# Designing a minibinder against a Vibrionaceae minor tail protein

The target is the minor tail protein from Vibrionaceae.

Target sequence: MTLPVFPPTIRLVMGYEEEVDLGVERTNMDGGIAKQRPKYSLPIVVRKAKVVAVSFADKTAFDRWYIDDLKGAAWFTYQDPLRAGGTVTARFKNPSLTWTMVAGQLWESNVEIESIGGL

Starting binder: SEYEFQQDLKELLLLVYDLEEAMNGDKKKFKRVYKKILKQMKKMAKKRGSKKMKKYARKLAKKGGSFSNRFKILRIIKAFIRVAKQ

Predicted structure:
């Protein structure tokens, strides 16, 4: 069984800000020098992005995918435009999906997407 | 008309998505899209007769399409959009 694939009819506009998290744990047990080690073997990358639909039909199809295939929380794959042919495994970090009609039939939703690796 | 304005705004927003995608380092695309955005903003400001919209279009023109100014450029464009939607 394969992961759900981000709908090709929807434009995913990635932000130019990334947060890289290694899950560093810090313990201070003896005399002030802290011990640190990364918790994660691969970084968790959080990206702010926009989901853009150019029609209500495309928005509605994305809603069904988000609700039915992901249940709002499942991992999915998308193609990273910075890596030709590069598949990234990610999930939405945002607690809900909020749409704004920003012009005519142009729909926009601000999302946070987290991935393992994906740099 | 309001319909025409919404179409002009949609065209502008699609160009802004192209610009945002070029922010990652595509300097040629960034400058190319900047020029299209400036033309579109000037057109929209003229149709509306809005002093505030014209001011932001002039601000953008003064910055030029240099990649080194990309964040300031984007900020001006977003301010224009905010004023245009009021």
């Amino acid at each position: 069984m394969t992961l759900p694939v981000f709908p090709p009819t929807i434009r995913l506009v990635m932000g130019y800000e990334e947060e890289v998290d290694l899950g560093v744990e810090r313990t201070n047990m003896d005399g002030g020098i802290a011990k640190q080690r990364p918790k994660y073997s691969l970084p968790i990358v959080v990206r702010k992005a926009k989901v853009v639909a150019v029609s209500f039909a495309d928005k509605t199809a994305f809603d069904r995918w988000y609700i039915d295939d992901l249940k709002g929380a499942a991992w999915f794959t998308y193609q990273d435009p910075l890596r030709a042919g590069g598949t990234v495994t990610a999930r939405f970090k945002n607690p809900s999906l909020t749409w704004t009609m920003v012009a005519g039939q142009l729909w926009e939703s601000n999302v946070e997407i987290e991935s393992i690796g994906g740099l | 008309s309001e319909y025409e304005f919404q179409q002009d705004l949609k065209e502008l927003l699609l160009l802004v998505y192209d610009l945002e995608e070029a922010m990652n380092g595509d300097k040629k695309k960034f400058k190319r899209v900047y020029k299209k955005i400036l033309k579109q903003m000037k057109k929209m400001a003229k149709k509306r007769g809005s002093k505030k919209m014209k001011k932001y279009a002039r601000k953008l023109a003064k910055k030029g399409g240099s990649f080194s100014n990309r964040f300031k450029i984007l900020r001006i464009i977003k301010a224009f959009i905010r004023v245009a939607k009021q």

Every structure and binding outcome here is predicted by computation rather than measured.

## Facing the target's strands

Q: What happens if the binder changes Y to F at position 17 and F to N at position 71?

A: Predicted affinity is much lower. The binder's Y17 lies against target V13, V52, L106 and E108, hydrogen-bonding to E108, while its F71 touches target Y16. The candidate cannot be placed reliably, perhaps for want of the hydroxyl at 17 or the ring at 71.

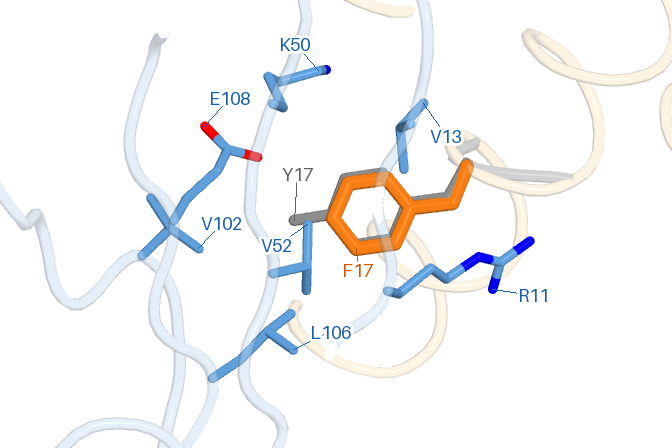
Y to F at position 17, overlaid on the earlier pose, with the old side chain gray, the new one orange and target residues, including E108, blue. Throughout, dashed lines are the polar contacts of just the one model drawn; the text counts only contacts that most of the models share.

Q: What about L to I at position 9 with Y to D at position 17?

A: This candidate is far less likely to bind, by the model, and no dependable pose emerges. Isoleucine reshapes the side chain touching target A103, while aspartate removes the ring and may repel target E108.

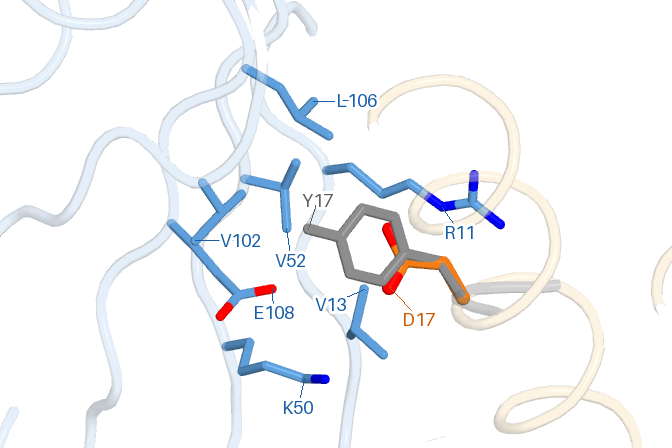
Y to D at position 17, overlaid on the earlier pose near target V52 and E108.

Q: How do L to Y at position 13 and N to Q at position 24 fare?

A: They are predicted to be helpful, and this candidate becomes the current lead. Position 13 still meets target V102 and L106, and position 24 still meets target L82. The binder's K85 gains a hydrogen bond to the backbone of target V102. Tyrosine may cover the hydrophobic patch better, though either change could be responsible.

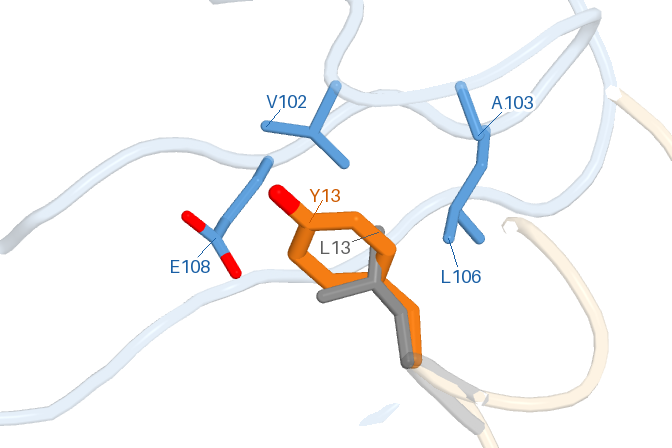
L to Y at position 13, beside target V102 and L106.

Q: Suppose the changes are Q to S at position 6, Y to L at position 17 and K to I at position 85?

A: Predicted affinity falls sharply, with no reliable placement. The original side chains hydrogen-bond to the target's G104 backbone, E108 and V102 backbone, respectively. Serine may be too short to reach, and the leucine and isoleucine side chains cannot form such bonds.

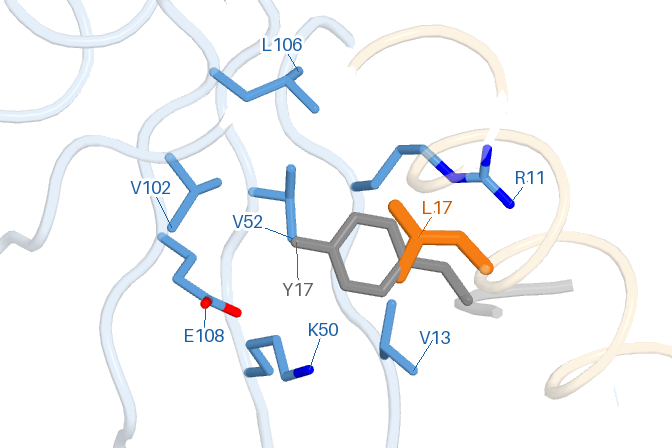
Y to L at position 17, near target V13, V52 and E108.

## Along the target's R11 to Y16 stretch

Q: What follows from L to V at position 9, L to I at position 14 and E to N at position 21?

A: The set is predicted to be very harmful. Position 21 trades its salt bridge with target R11 for contact with target V13 and hydrogen bonds to the target's L12 and M14 backbone. Binder I14 reaches target V54, but position 9 leaves target A103 and position 6 loses its bond to target G104. The new contacts apparently cannot compensate.

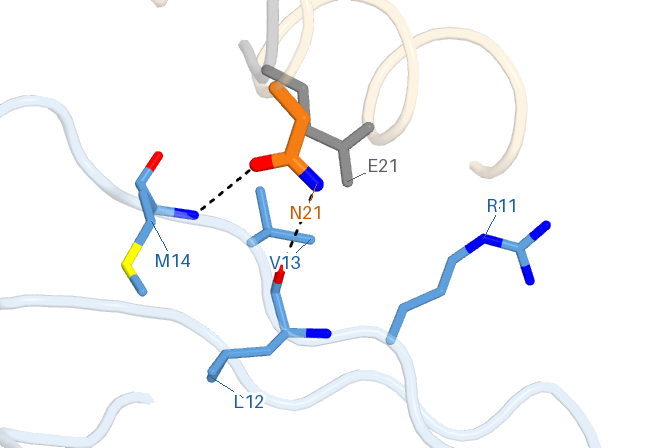
E to N at position 21, beside target R11 through M14.

Q: And L to I at position 15, E to Y at position 20 and Q to N at position 24?

A: Predicted affinity is higher, and all three changes enter the current lead. Position 20 exchanges a salt bridge with target K50 for packing against target Y16 and K50, a ring and a long side chain that plausibly suit tyrosine. The restored N24 of the binder keeps target L82 and meets target G15, forming a hydrogen bond between backbones. Position 15 has no lasting contact either way.

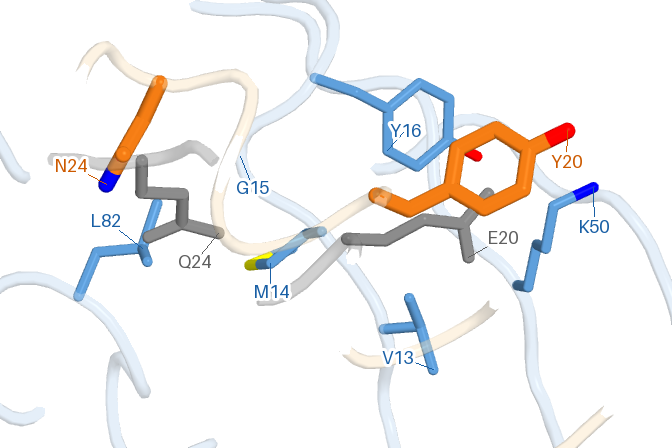
E to Y at position 20 and Q to N at position 24, near target G15, Y16, K50 and L82.

Q: What do I to L at position 15 and N to H at position 24 do?

A: They make binding less likely, by the model. Histidine keeps target L82 but loses target G15, and the binder's Y17 leaves target K50, although its F71 regains target Y16. Since position 15 stays off the interface, histidine is the likelier cause.

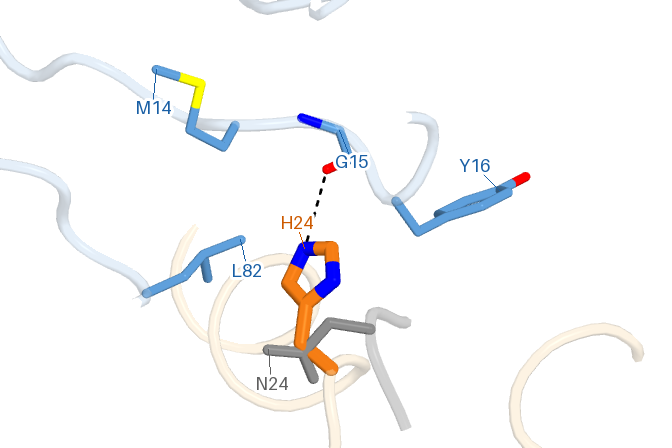
N to H at position 24, near target G15 and L82.

## Across the face of the binder's first helix

Q: How does a candidate fare with Y to E at position 13, M to N at position 23 and K to L at position 85?

A: Its predicted affinity is far lower, and its pose is uncertain. Polar side chains replace those resting on target V102, L106 and Y16, probably a poor match, and leucine cannot supply lysine's hydrogen bond to the target backbone.

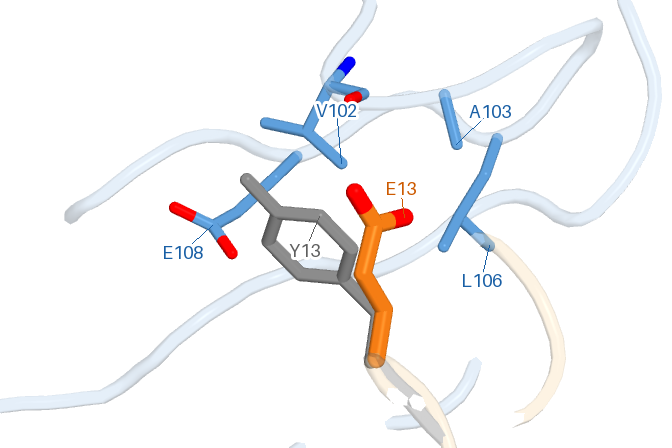
Y to E at position 13, overlaid on the earlier pose near target V102 and L106.

Q: What of Q to N at position 6, L to M at position 9 and D to V at position 18?

A: By the model, binding is much less likely. In the current lead, these positions hydrogen-bond to target G104, touch target A103 and form a salt bridge with target R11. Shorter reach at 6 or lost charge at 18 could matter, but no trustworthy pose shows which.

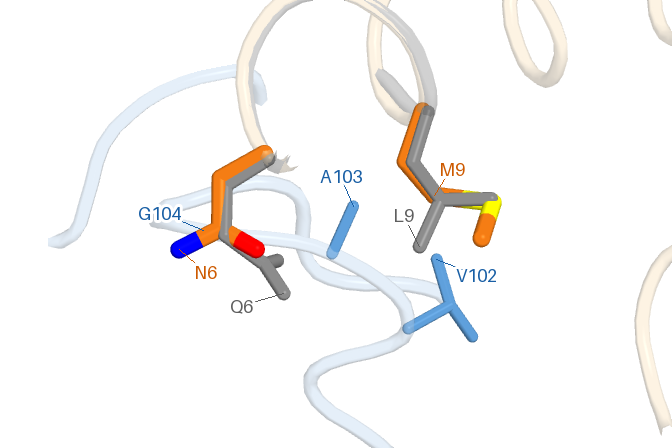
Q to N at position 6 and L to M at position 9, overlaid on the earlier pose near target A103 and G104.

Q: What happens with Y to F at position 13, Y to E at position 20 and V to A at position 83?

A: Predicted affinity is lower. Phenylalanine keeps target V102 and L106, and position 83 stays off the interface. Glutamate restores the salt bridge with target K50 but gives up target Y16, while binder Y17 loses target K50 and binder N24 its backbone bond. That suggests position 20 supports its neighbours.

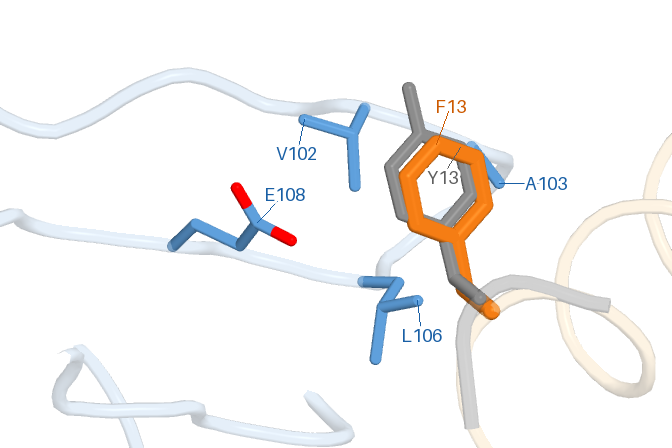
Y to F at position 13, beside target V102 and L106.

Q: How about Y to M at position 13, D to S at position 18 and Y to W at position 20?

A: Together they are predicted to be very harmful, leaving no credible pose. The ring against target V102 and L106 goes, as does the charge paired with target R11. Tryptophan may also be too bulky beside target Y16 and K50.

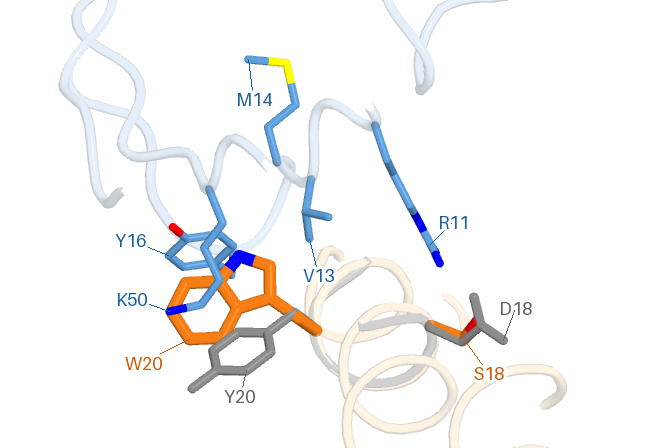
Y to W at position 20 and D to S at position 18, overlaid on the earlier pose near target R11, Y16 and K50.

Q: What comes of L to A at position 9 and Y to M at position 17?

A: Modelled affinity drops steeply, and the binder's placement is unresolved. Alanine offers target A103 less surface, and methionine has neither tyrosine's flat ring nor its hydroxyl for target E108.

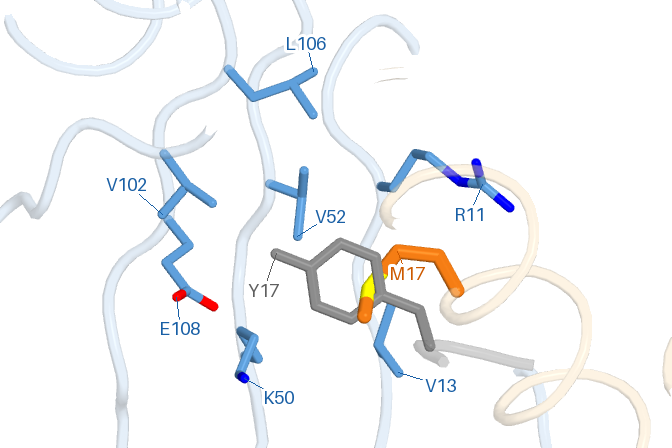
Y to M at position 17, near target V13, K50, V52 and E108.

Q: And Y to L at position 13, Y to F at position 17 and M to I at position 23?

A: This candidate is much less likely to bind, by the model, and has no reliable pose. Leucine at 13 meets target V102 and L106 in the starting design, so suspicion falls more on the missing hydroxyl for target E108 or the branched side chain facing target Y16.

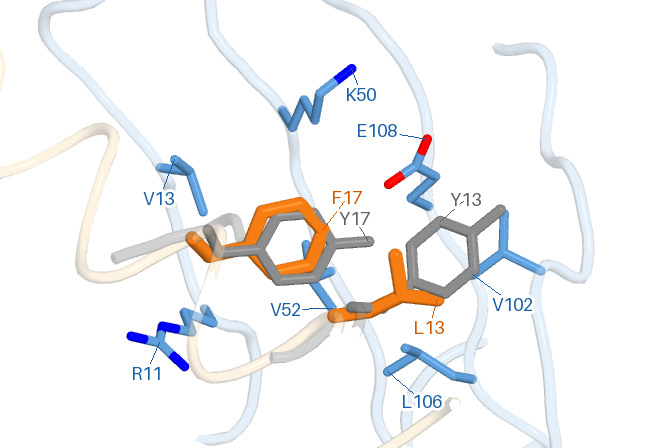
Y to F at position 17 and Y to L at position 13, near target V102, L106 and E108.

## Around the target's Y16 and K50

Q: What is the effect of Y to E at position 20 with N to Q at position 24?

A: The pair is predicted to be harmful. Glutamate again swaps ring packing for the salt bridge with target K50, which binder Y17 stops touching. Glutamine bonds to the target backbone at M14, and the G15 contact disappears. Binder F71 returns to target Y16, seemingly without making up the difference.

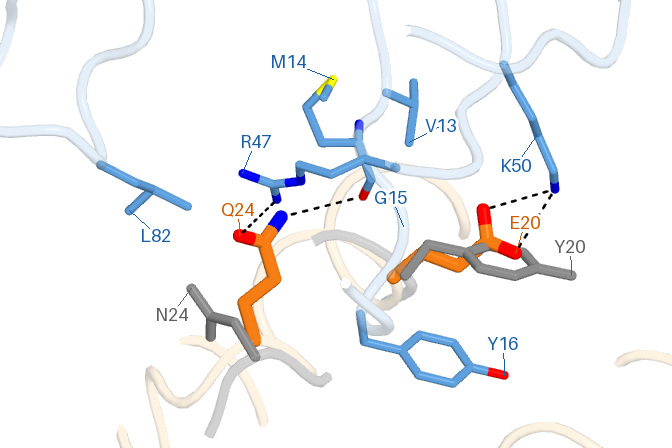
N to Q at position 24 and Y to E at position 20, near target M14, G15, Y16 and K50.

Q: What about K to M at position 10 and Y to L at position 20?

A: Predicted affinity is far lower, with no convincing pose. The binder's K10 touches target L106 and hydrogen-bonds to the backbone of target V54, a bond methionine cannot replace. Leucine removes the ring against target Y16 and K50, so both changes may contribute.

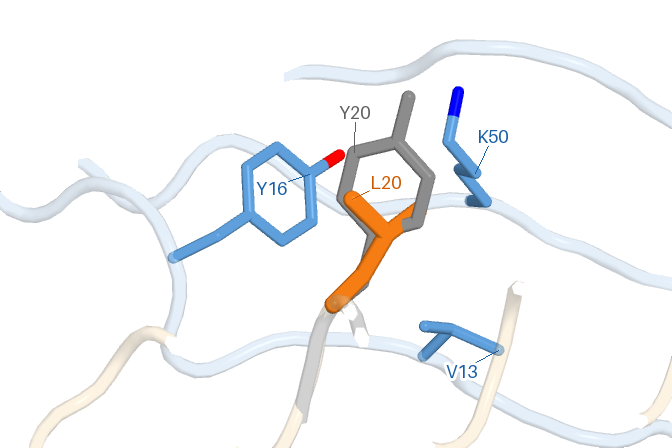
Y to L at position 20, overlaid on the earlier pose near target Y16 and K50.

Q: How do L to E at position 14 and Y to I at position 20 fare?

A: Binding becomes less likely, by the model. Position 14 only grazes the target either way. Isoleucine meets target V13 instead of Y16 and K50, while binder M23 loses target Y16 and binder N24 its backbone bond. Hydrophobicity alone seems insufficient at 20.

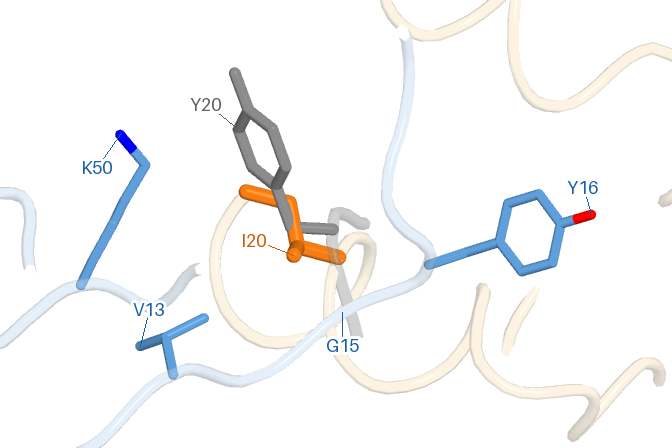
Y to I at position 20, near target V13, Y16 and K50.

Q: Suppose Q to S at position 6 comes with Y to A at position 17?

A: The combination is predicted to be very harmful. The binder shifts: position 6 trades its bond to target G104 for contact with target A103, and position 17 leaves its usual partners for target R11. Binder Y13 moves from target V102 to target V13 and M14, suggesting that tyrosine at 17 helps hold the helix in place.

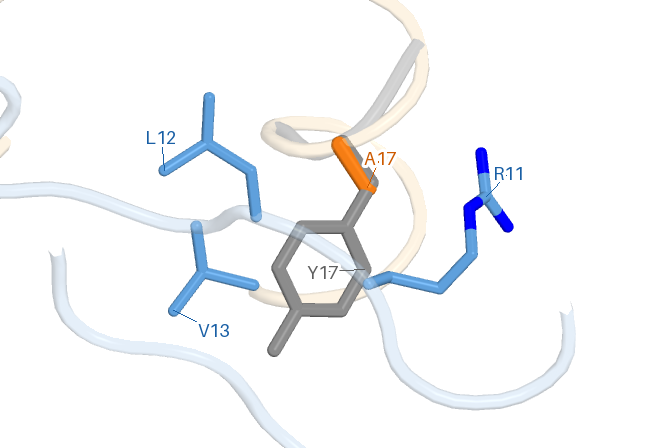
Y to A at position 17, with the old binder overlaid on the new pose near target R11, L12 and V13.

Q: What results from Q to L at position 6, Y to V at position 13 and Y to I at position 20?

A: Predicted affinity is much lower. Valine keeps target V102 and L106, isoleucine again moves to target V13, and leucine at 6 merely brushes target A103. Hydrogen bonds to the target backbone at G104, G15 and V102 all vanish, which may explain the size of the drop.

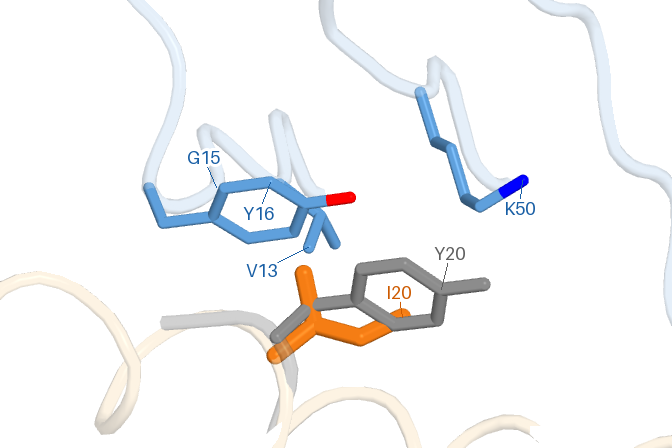
Y to I at position 20, beside target V13, G15, Y16 and K50.

## What this target wants

The best design carries L to Y at position 13, L to I at position 15 and E to Y at position 20, with asparagine restored at 24. Its predicted affinity is far higher than the starting binder's, and its interface is modelled with confidence.

Final binder: SEYEFQQDLKELYLIVYDLYEAMNGDKKKFKRVYKKILKQMKKMAKKRGSKKMKKYARKLAKKGGSFSNRFKILRIIKAFIRVAKQ

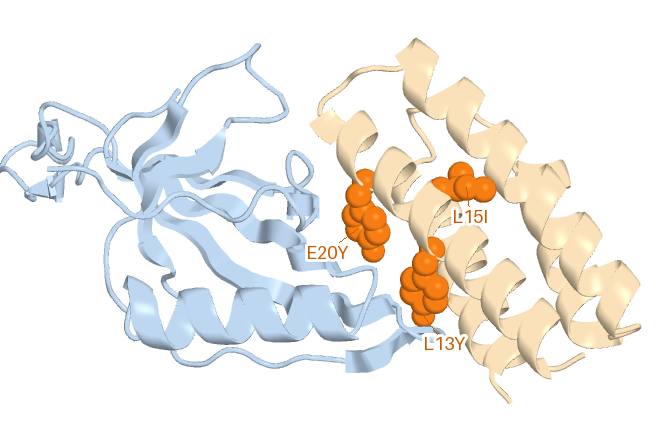
The final complex, with the target pale blue, the binder pale orange and side chains that differ from the start as orange spheres.

The predictions favor a row of tyrosines on the binder's first helix: position 13 on target V102 and L106, position 17 across target V13, K50 and V52 with a hydrogen bond to E108, and position 20 against target Y16 and K50. Around these, they favor acids at 18 and 21 for target R11, leucine at 9 and methionine at 23 for packing, and the binder's Q6, K10, N24 and K85 for hydrogen bonds to the target backbone.

They disfavor replacing tyrosine at 17, even with phenylalanine, putting acidic or aliphatic side chains at 20, and trading hydrogen-bonding side chains for greasy ones. Every candidate combines changes, so these preferences for single positions remain inferences.